Tuning a nanobody against the RNA-binding protein Hfq

Hfq is a bacterial protein that helps small RNAs pair with messenger RNAs, and the target here came from Nitrosomonadaceae. The site combined a partly acidic helix face with a loop near the end of the chain.

Target sequence: MDNKKRCLQDLFLTALQEEGIPTLIYLINGIKLQGKIDSFDQETVLLKNSVTQMVYKHSISTVVPTRDFTVPL

Starting nanobody: QVQLVESGGGSVQAGGSLRLSCAASGRTSSIKWMAWFRQAPGKERENVAVIFIKTGRPYYAESVKGRFTISRDNAKNTVYLQMNSLKPEDTAVYYCAAGTRYVDSYGNEKAEVYWGQGTQVTVSS

Predicted complex (target, then binder):
């Protein structure tokens, strides 16, 4: 397992969650979701807008923040 | 904006302990996270520990989990890195970093990372 890659992913998602950055999540099937990162674990991300959606990480293509922010990488 | 001043580096035998300090000054209300990085000769700079300011949530590199603790003084803009059970592999220059985000007087969002000067930590076997 590549602990560096997991650490980068966790830090990126944590920064988005902590600052409440409006974020787009693109799924591998082409669907675009939007909201804020509410929480996440090893396999899933909870994305919140008017409702909270559970998104499986293996279905995610790209996570696109819509505001500038910094990540401790 | 933000100035970071590190202290507490030095030399210690393997198994020993050191405590690093990083004091932030300037536009400190814009700080969203503070972190310790390190760079050993011939290696890339790597993240060691992070503390997110809003929640106080810490993150640690796997190589230091259980041995290092990042903490923040609630009354000050100072973070600490308590380093226990030090190994020769921990020898590096340790850098404090702060991630900031703010809206300037023109309404533009700014996100910047500020770095300290670094402090040498040497662990001899």
């Amino acid at each position: 397992m590549d602990n560096k890659k997991r650490c980068l992913q966790d830090l990126f998602l944590t920064a988005l969650q902590e600052e409440g950055i409006p974020t787009l999540i693109y799924l591998i099937n082409g669907i675009k979701l939007q909201g804020k990162i509410d929480s996440f674990d090893q396999e899933t991300v909870l994305l919140k807008n008017s409702v909270t959606q559970m998104v499986y990480k293996h279905s995610i293509s790209t996570v696109v923040p819509t505001r500038d922010f910094t990540v401790p990488l | 904006q933000v100035q970071l001043v590190e202290s507490g580096g030095g030399s210690v035998q393997a198994g020993g302990s050191l405590r690093l300090s990083c004091a932030a000054s300037g536009r400190t209300s814009s700080i969203k996270w503070m972190a310790w990085f390190r760079q050993a000769p011939g290696k890339e700079r790597e993240n060691v520990a992070v503390i997110f300011i809003k929640t106080g949530r810490p993150y640690y590199a796997e190589s230091v989990k259980g041995r290092f603790t990042i903490s923040r003084d609630n009354a000050k803009n100072t973070v600490y890195l308590q380093m226990n059970s030090l190994k020769p592999e921990d020898t590096a220059v340790y850098y404090c970093a702060a991630g900031t985000r703010y809206v300037d007087s023109y309404g533009n969002e700014k996100a910047e990372v500020y770095w300290g000067q670094g402090t040498q930590v040497t662990v001899s076997s």

All structures and outcomes described here were predicted by a model, and none was measured. Residues are numbered sequentially along each chain, not by an antibody scheme.

At the start, the nanobody's CDR2 loop covered the helix: F52 lay against Hfq L11, T14, A15 and E18 and also reached P72, with binder T55, R57 and Y59 alongside. Binder W33, F37, N47 and V50 gathered around Hfq P72, while R101 in CDR3 formed a salt bridge with Hfq E19. Each mutant was made from, and compared with, the best design so far.

Predicted binding for the F52M/E112F mutant was far weaker than for the start, and no reliable pose emerged. Methionine replaced the central aromatic ring, while phenylalanine replaced a glutamate that only grazed Hfq T70. Either substitution could have contributed.

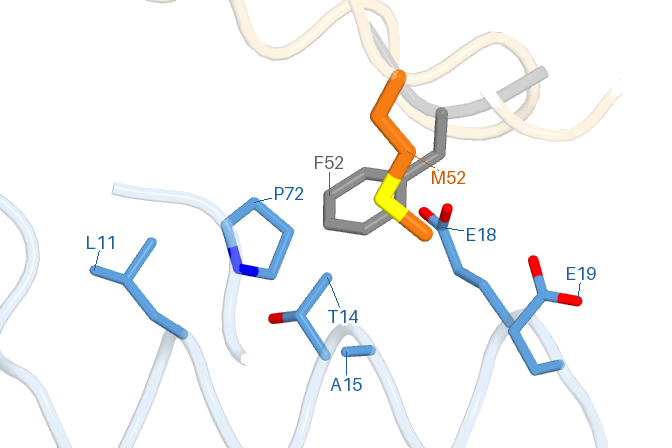
F52M near Hfq L11, T14, A15 and E18, with the old side chain gray, the new one orange and target residues blue. Each close-up shows one of several predicted models, with close polar atoms joined by dashes; the text follows the consensus of the predictions, so the two can differ.

The T55L/Y59K mutant's engagement with Hfq was predicted to intensify. Leucine gave up threonine's side-chain hydrogen bond to Hfq E18, but rested on both Q17 and E18 and bonded to E18 through its backbone. Lysine traded tyrosine's hydrogen bond to Hfq T14 for a salt bridge with D10. The backbones of binder I53 and K54 also gained bonds to Hfq E18, suggesting a better-seated loop. Both substitutions were carried forward, their separate effects unknown.

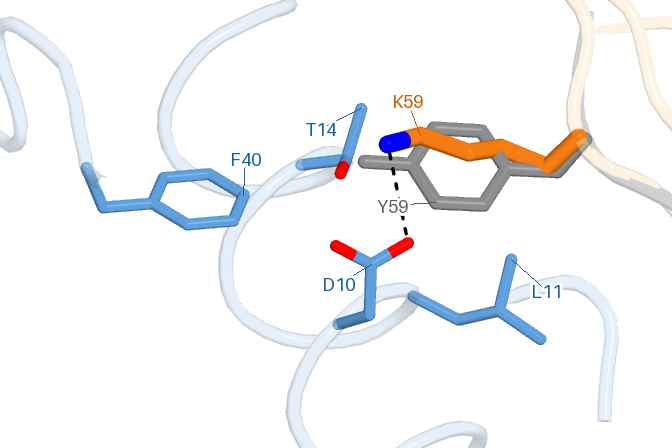
Y59K beside Hfq D10, L11 and T14.

The G99R mutant was predicted to bind less strongly. Where glycine had only brushed Hfq T70, arginine formed a salt bridge with E19, but binder W33 lost its hydrogen bonds and packing with T70. In this background, the new charge pair apparently did not repay that loss.

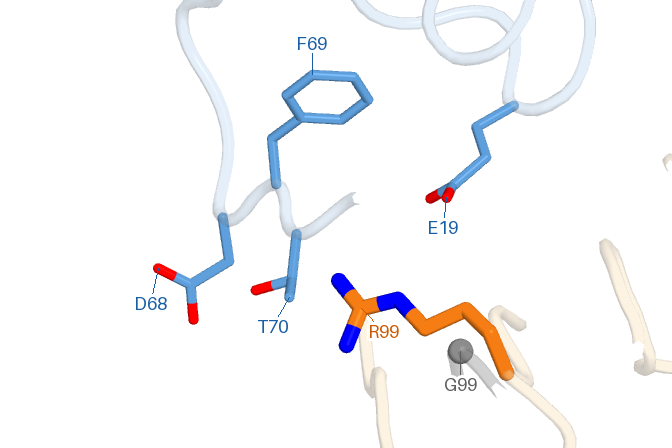
G99R among Hfq E19, D68, F69 and T70.

V113D was expected to disfavor complex formation by a wide margin. Valine's packing against Hfq T70 became a hydrogen bond from aspartate, and binder I53 lost its backbone bond to Hfq E18. Stripping water from a carboxylate is costly, and the new bond may not have covered the cost.

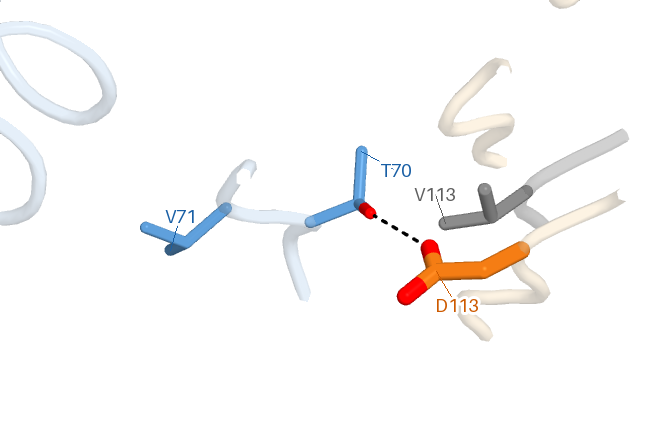
V113D beside Hfq T70 and V71.

Modelled binding for K32Y/K54H seemed far weaker than for the best design so far. Binder K32 had leaned on Hfq E19 and K54 on E18, whereas the mutant could not be placed reliably. Removing positive charge beside these glutamates was a plausible cause.

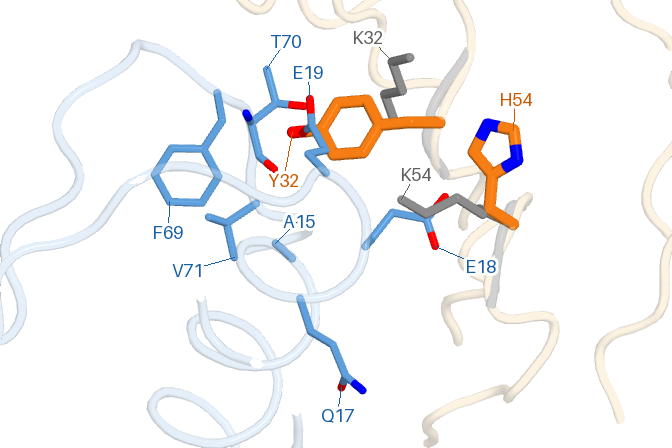
K32Y/K54H laid onto the earlier design's pose, near Hfq E18 and E19.

With F52L, predicted engagement faded sharply, leaving no dependable pose. Leucine is hydrophobic too, so this single substitution suggested that spanning Hfq L11, T14, A15, E18 and P72 also depended on the size and flat shape of the ring.

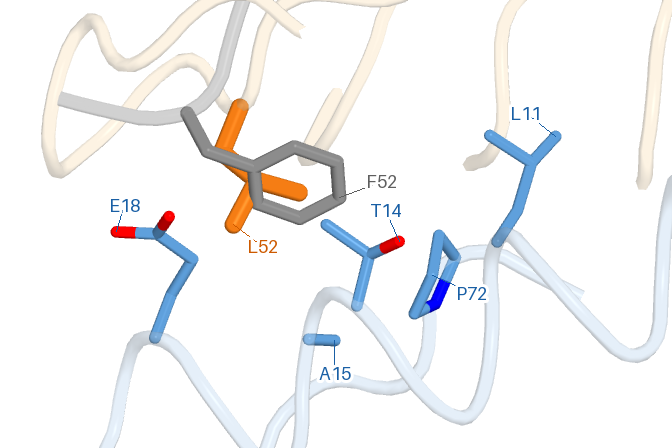
F52L against Hfq L11, T14, A15, E18 and P72.

The V50F mutant was expected to bind much less strongly. Valine had fitted against Hfq P72, and phenylalanine yielded no trustworthy arrangement. With other binder side chains already surrounding that proline, there may have been no room for a ring.

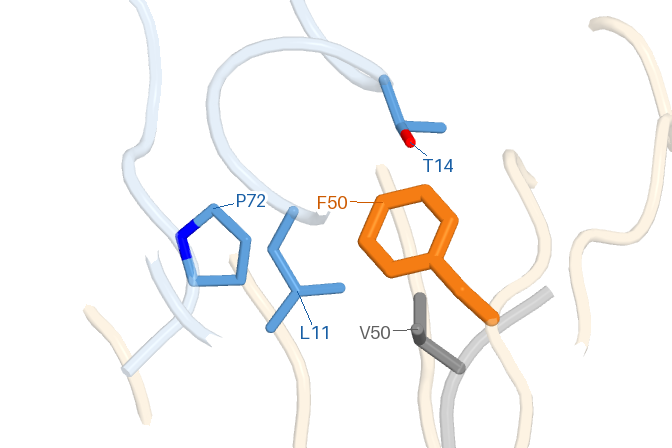
V50F near Hfq L11, T14 and P72.

L55Y was predicted to disfavor complex formation. Tyrosine kept leucine's contacts with Hfq E18 but not Q17, and binder I53 and K54 lost hydrogen bonding to E18. Although binder R57 gained a salt bridge to that glutamate, the bulkier ring seemed to seat the loop less well.

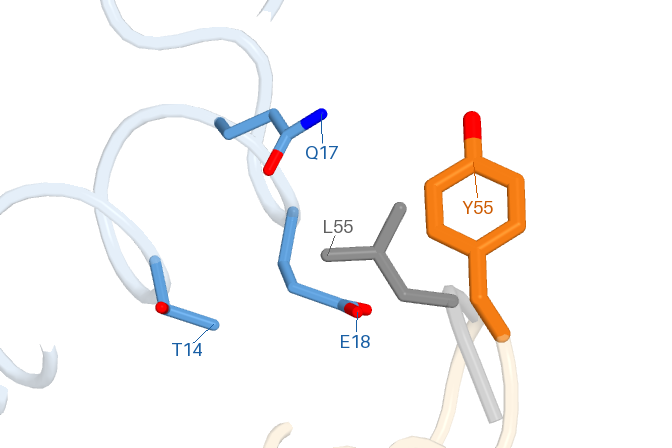
L55Y beside Hfq T14, Q17 and E18.

Computed binding strength for F52N/K59H fell far below that of the best design so far, with no convincing pose. A small polar amide replaced the ring on the helix, and mostly neutral histidine replaced the lysine paired with Hfq D10. Given F52L, losing the ring may have been enough.

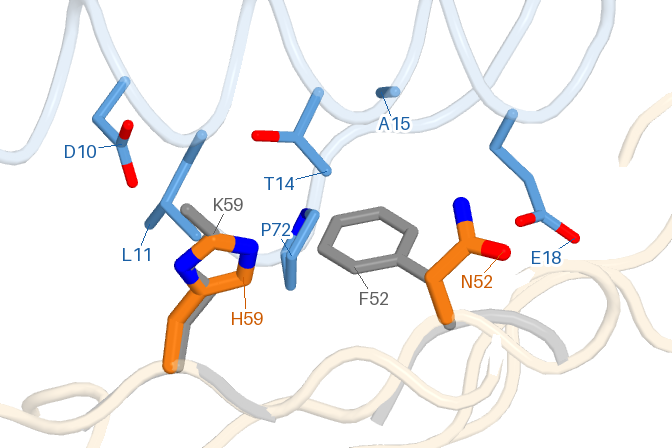
F52N/K59H laid onto the earlier design's pose, near Hfq D10, L11, T14 and E18.

The T100D mutant's modelled engagement dropped steeply. Threonine had scarcely reached Hfq T70 and the mutant had no reliable pose, so the contacts did not explain the result. Repulsion from the acidic site was one possibility.

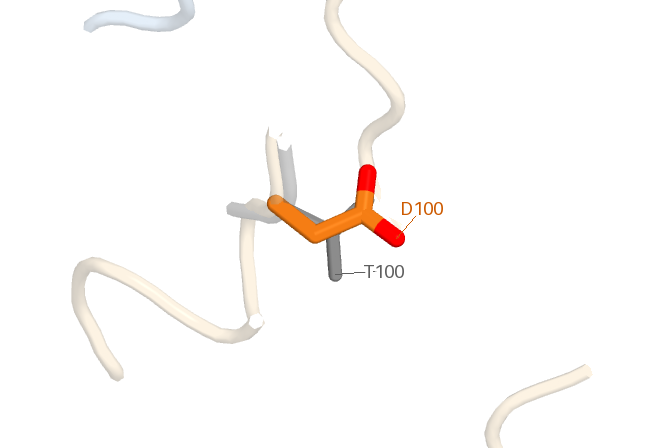
T100D laid onto the earlier design's pose, with no Hfq residue close enough to draw.

The F52L/R101K mutant was predicted to bind far more weakly and could not be positioned with confidence. Arginine had paired with Hfq E19, lain against I21 and F69, and bonded to the D68 backbone. Lysine keeps the charge without the broad guanidinium group, but F52L alone had already been very damaging, so the effect of R101K stayed unknown.

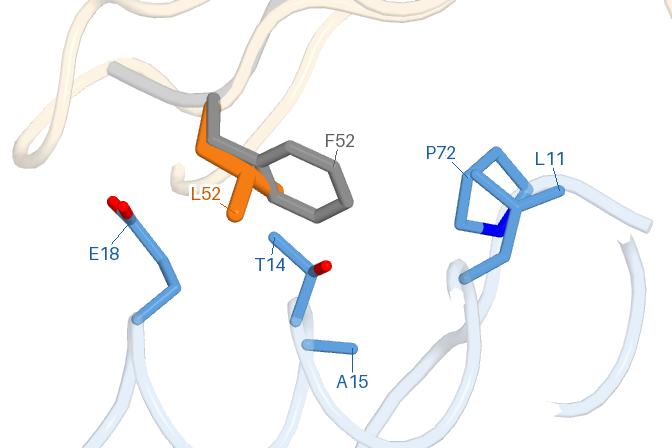
F52L laid onto the earlier design's pose, near Hfq L11, T14, A15 and E18.

K59Y/G99R was expected to favor complex formation. The restored tyrosine gave up the salt bridge to Hfq D10 but hydrogen-bonded to T14 and the D10 backbone. R99 now paired with Hfq D68 as well as E19 and bonded to the D68 backbone, although binder W33 again lost T70. G99R alone had been unfavorable, so either tyrosine outweighed its cost or arginine fitted better in this setting. The best design so far now carried T55L/G99R relative to the start.

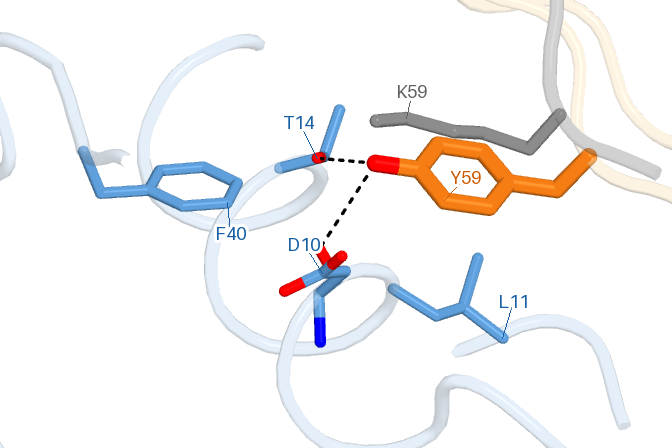
K59Y beside Hfq D10, L11 and T14.

Predicted binding for R57F/E109V was far weaker than for that design. Arginine had hydrogen-bonded to Hfq T14 and Q17, and glutamate had formed a salt bridge with R67. Neither hydrophobic replacement kept a lasting contact, suggesting that at least one of these polar anchors mattered.

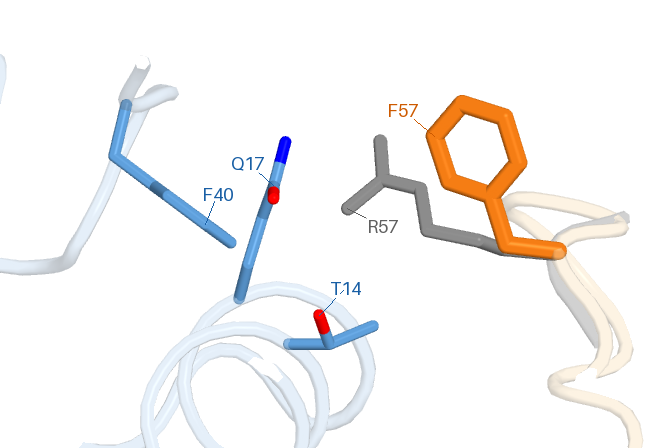
R57F near Hfq T14, Q17 and F40.

The L55K/A111V mutant's computed engagement faded greatly. Lysine lost leucine's contact with Hfq Q17 and formed no salt bridge with E18, while valine, like alanine, hardly met D68. Binder R57, Y59 and R101 also shed contacts. Placing a positive charge near an acid was apparently not enough to make a pair.

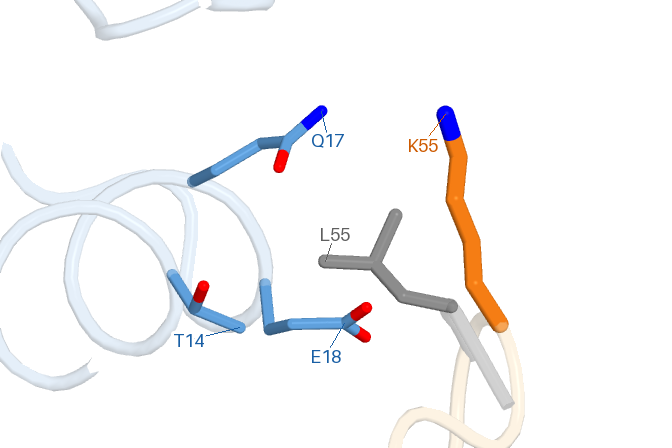
L55K beside Hfq T14, Q17 and E18.

The P58V mutant was predicted to bind more strongly, and the substitution was kept. Neither residue made a persistent contact with Hfq, and the only gain was binder V113 settling against Hfq T70. Direct contacts thus explained little, though removing proline's constraint may have eased the backbone between binder R57 and Y59.

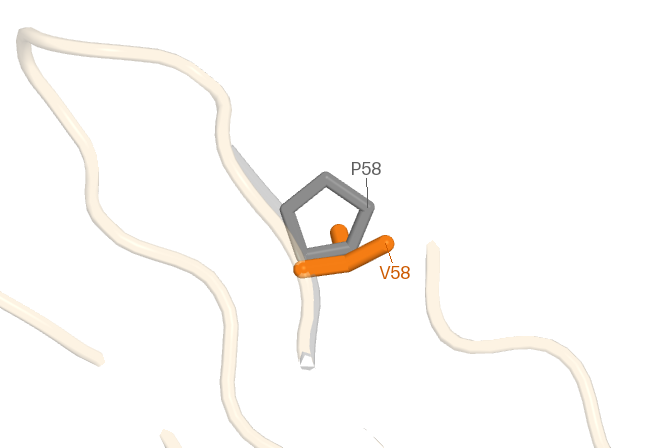
P58V, with no Hfq residue close enough to draw.

V58T/V103R was expected to leave complex formation about unchanged and was not adopted. Neither position steadily touched Hfq before or after, which may explain the tolerance. Binder V113 lost its contact with Hfq T70, casting doubt on that contact as the reason P58V had helped.

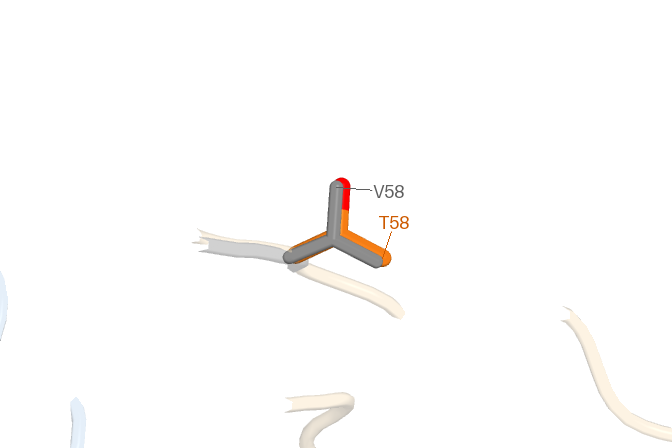
V58T, with no Hfq residue close enough to draw.

Modelled binding for F52M/Y59L seemed weaker than for the best design so far. Methionine retained Hfq T14, A15 and E18 but no longer reached L11. Leucine preserved tyrosine's packing but could not hydrogen-bond to Hfq T14, and binder R57 lost its hold on T14 too. The aliphatic replacements appeared to do only part of the aromatic residues' work.

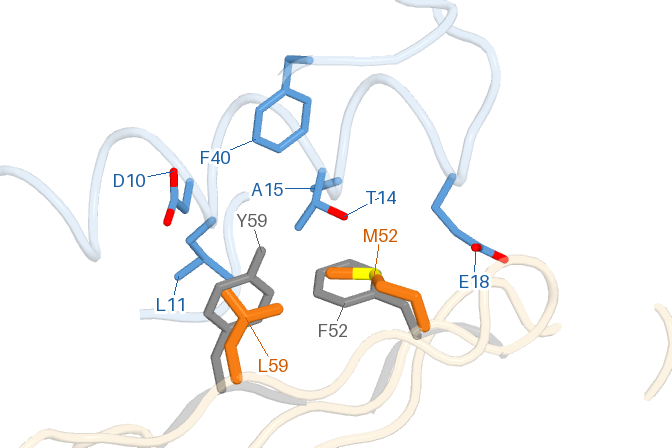
F52M/Y59L against Hfq D10, L11, T14, A15 and E18.

The best design overall carried T55L/P58V/G99R. It was predicted to bind far better than the start, with a confidently modelled interface.

Final nanobody: QVQLVESGGGSVQAGGSLRLSCAASGRTSSIKWMAWFRQAPGKERENVAVIFIKLGRVYYAESVKGRFTISRDNAKNTVYLQMNSLKPEDTAVYYCAARTRYVDSYGNEKAEVYWGQGTQVTVSS

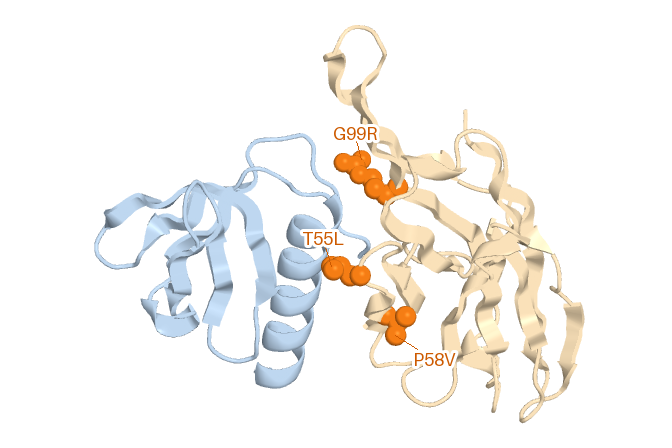
The final complex, with Hfq pale blue, the nanobody pale orange and the side chains changed by T55L/P58V/G99R as orange spheres.

Along the Hfq helix, the predictions favored a binder with phenylalanine at 52 spanning L11 to E18, leucine at 55 on Q17 and E18, and a CDR2 backbone bonded to E18. Binder R57 and Y59 added packing and hydrogen bonds at Hfq T14, and valine was preferred to proline between them. Against the Hfq loop, compact valines suited binder positions 50 and 113. Binder arginines at 99 and 101 met Hfq E19 and D68, although R99 was favored only alongside Y59, and binder E109 paired with Hfq R67.

The predictions argued against replacing F52, putting aromatic bulk at 50 or 55, or introducing aspartate at 100 or 113. Less certainly, because the substitutions came in pairs, they also favored keeping the binder's charged K32, K54, R57 and E109.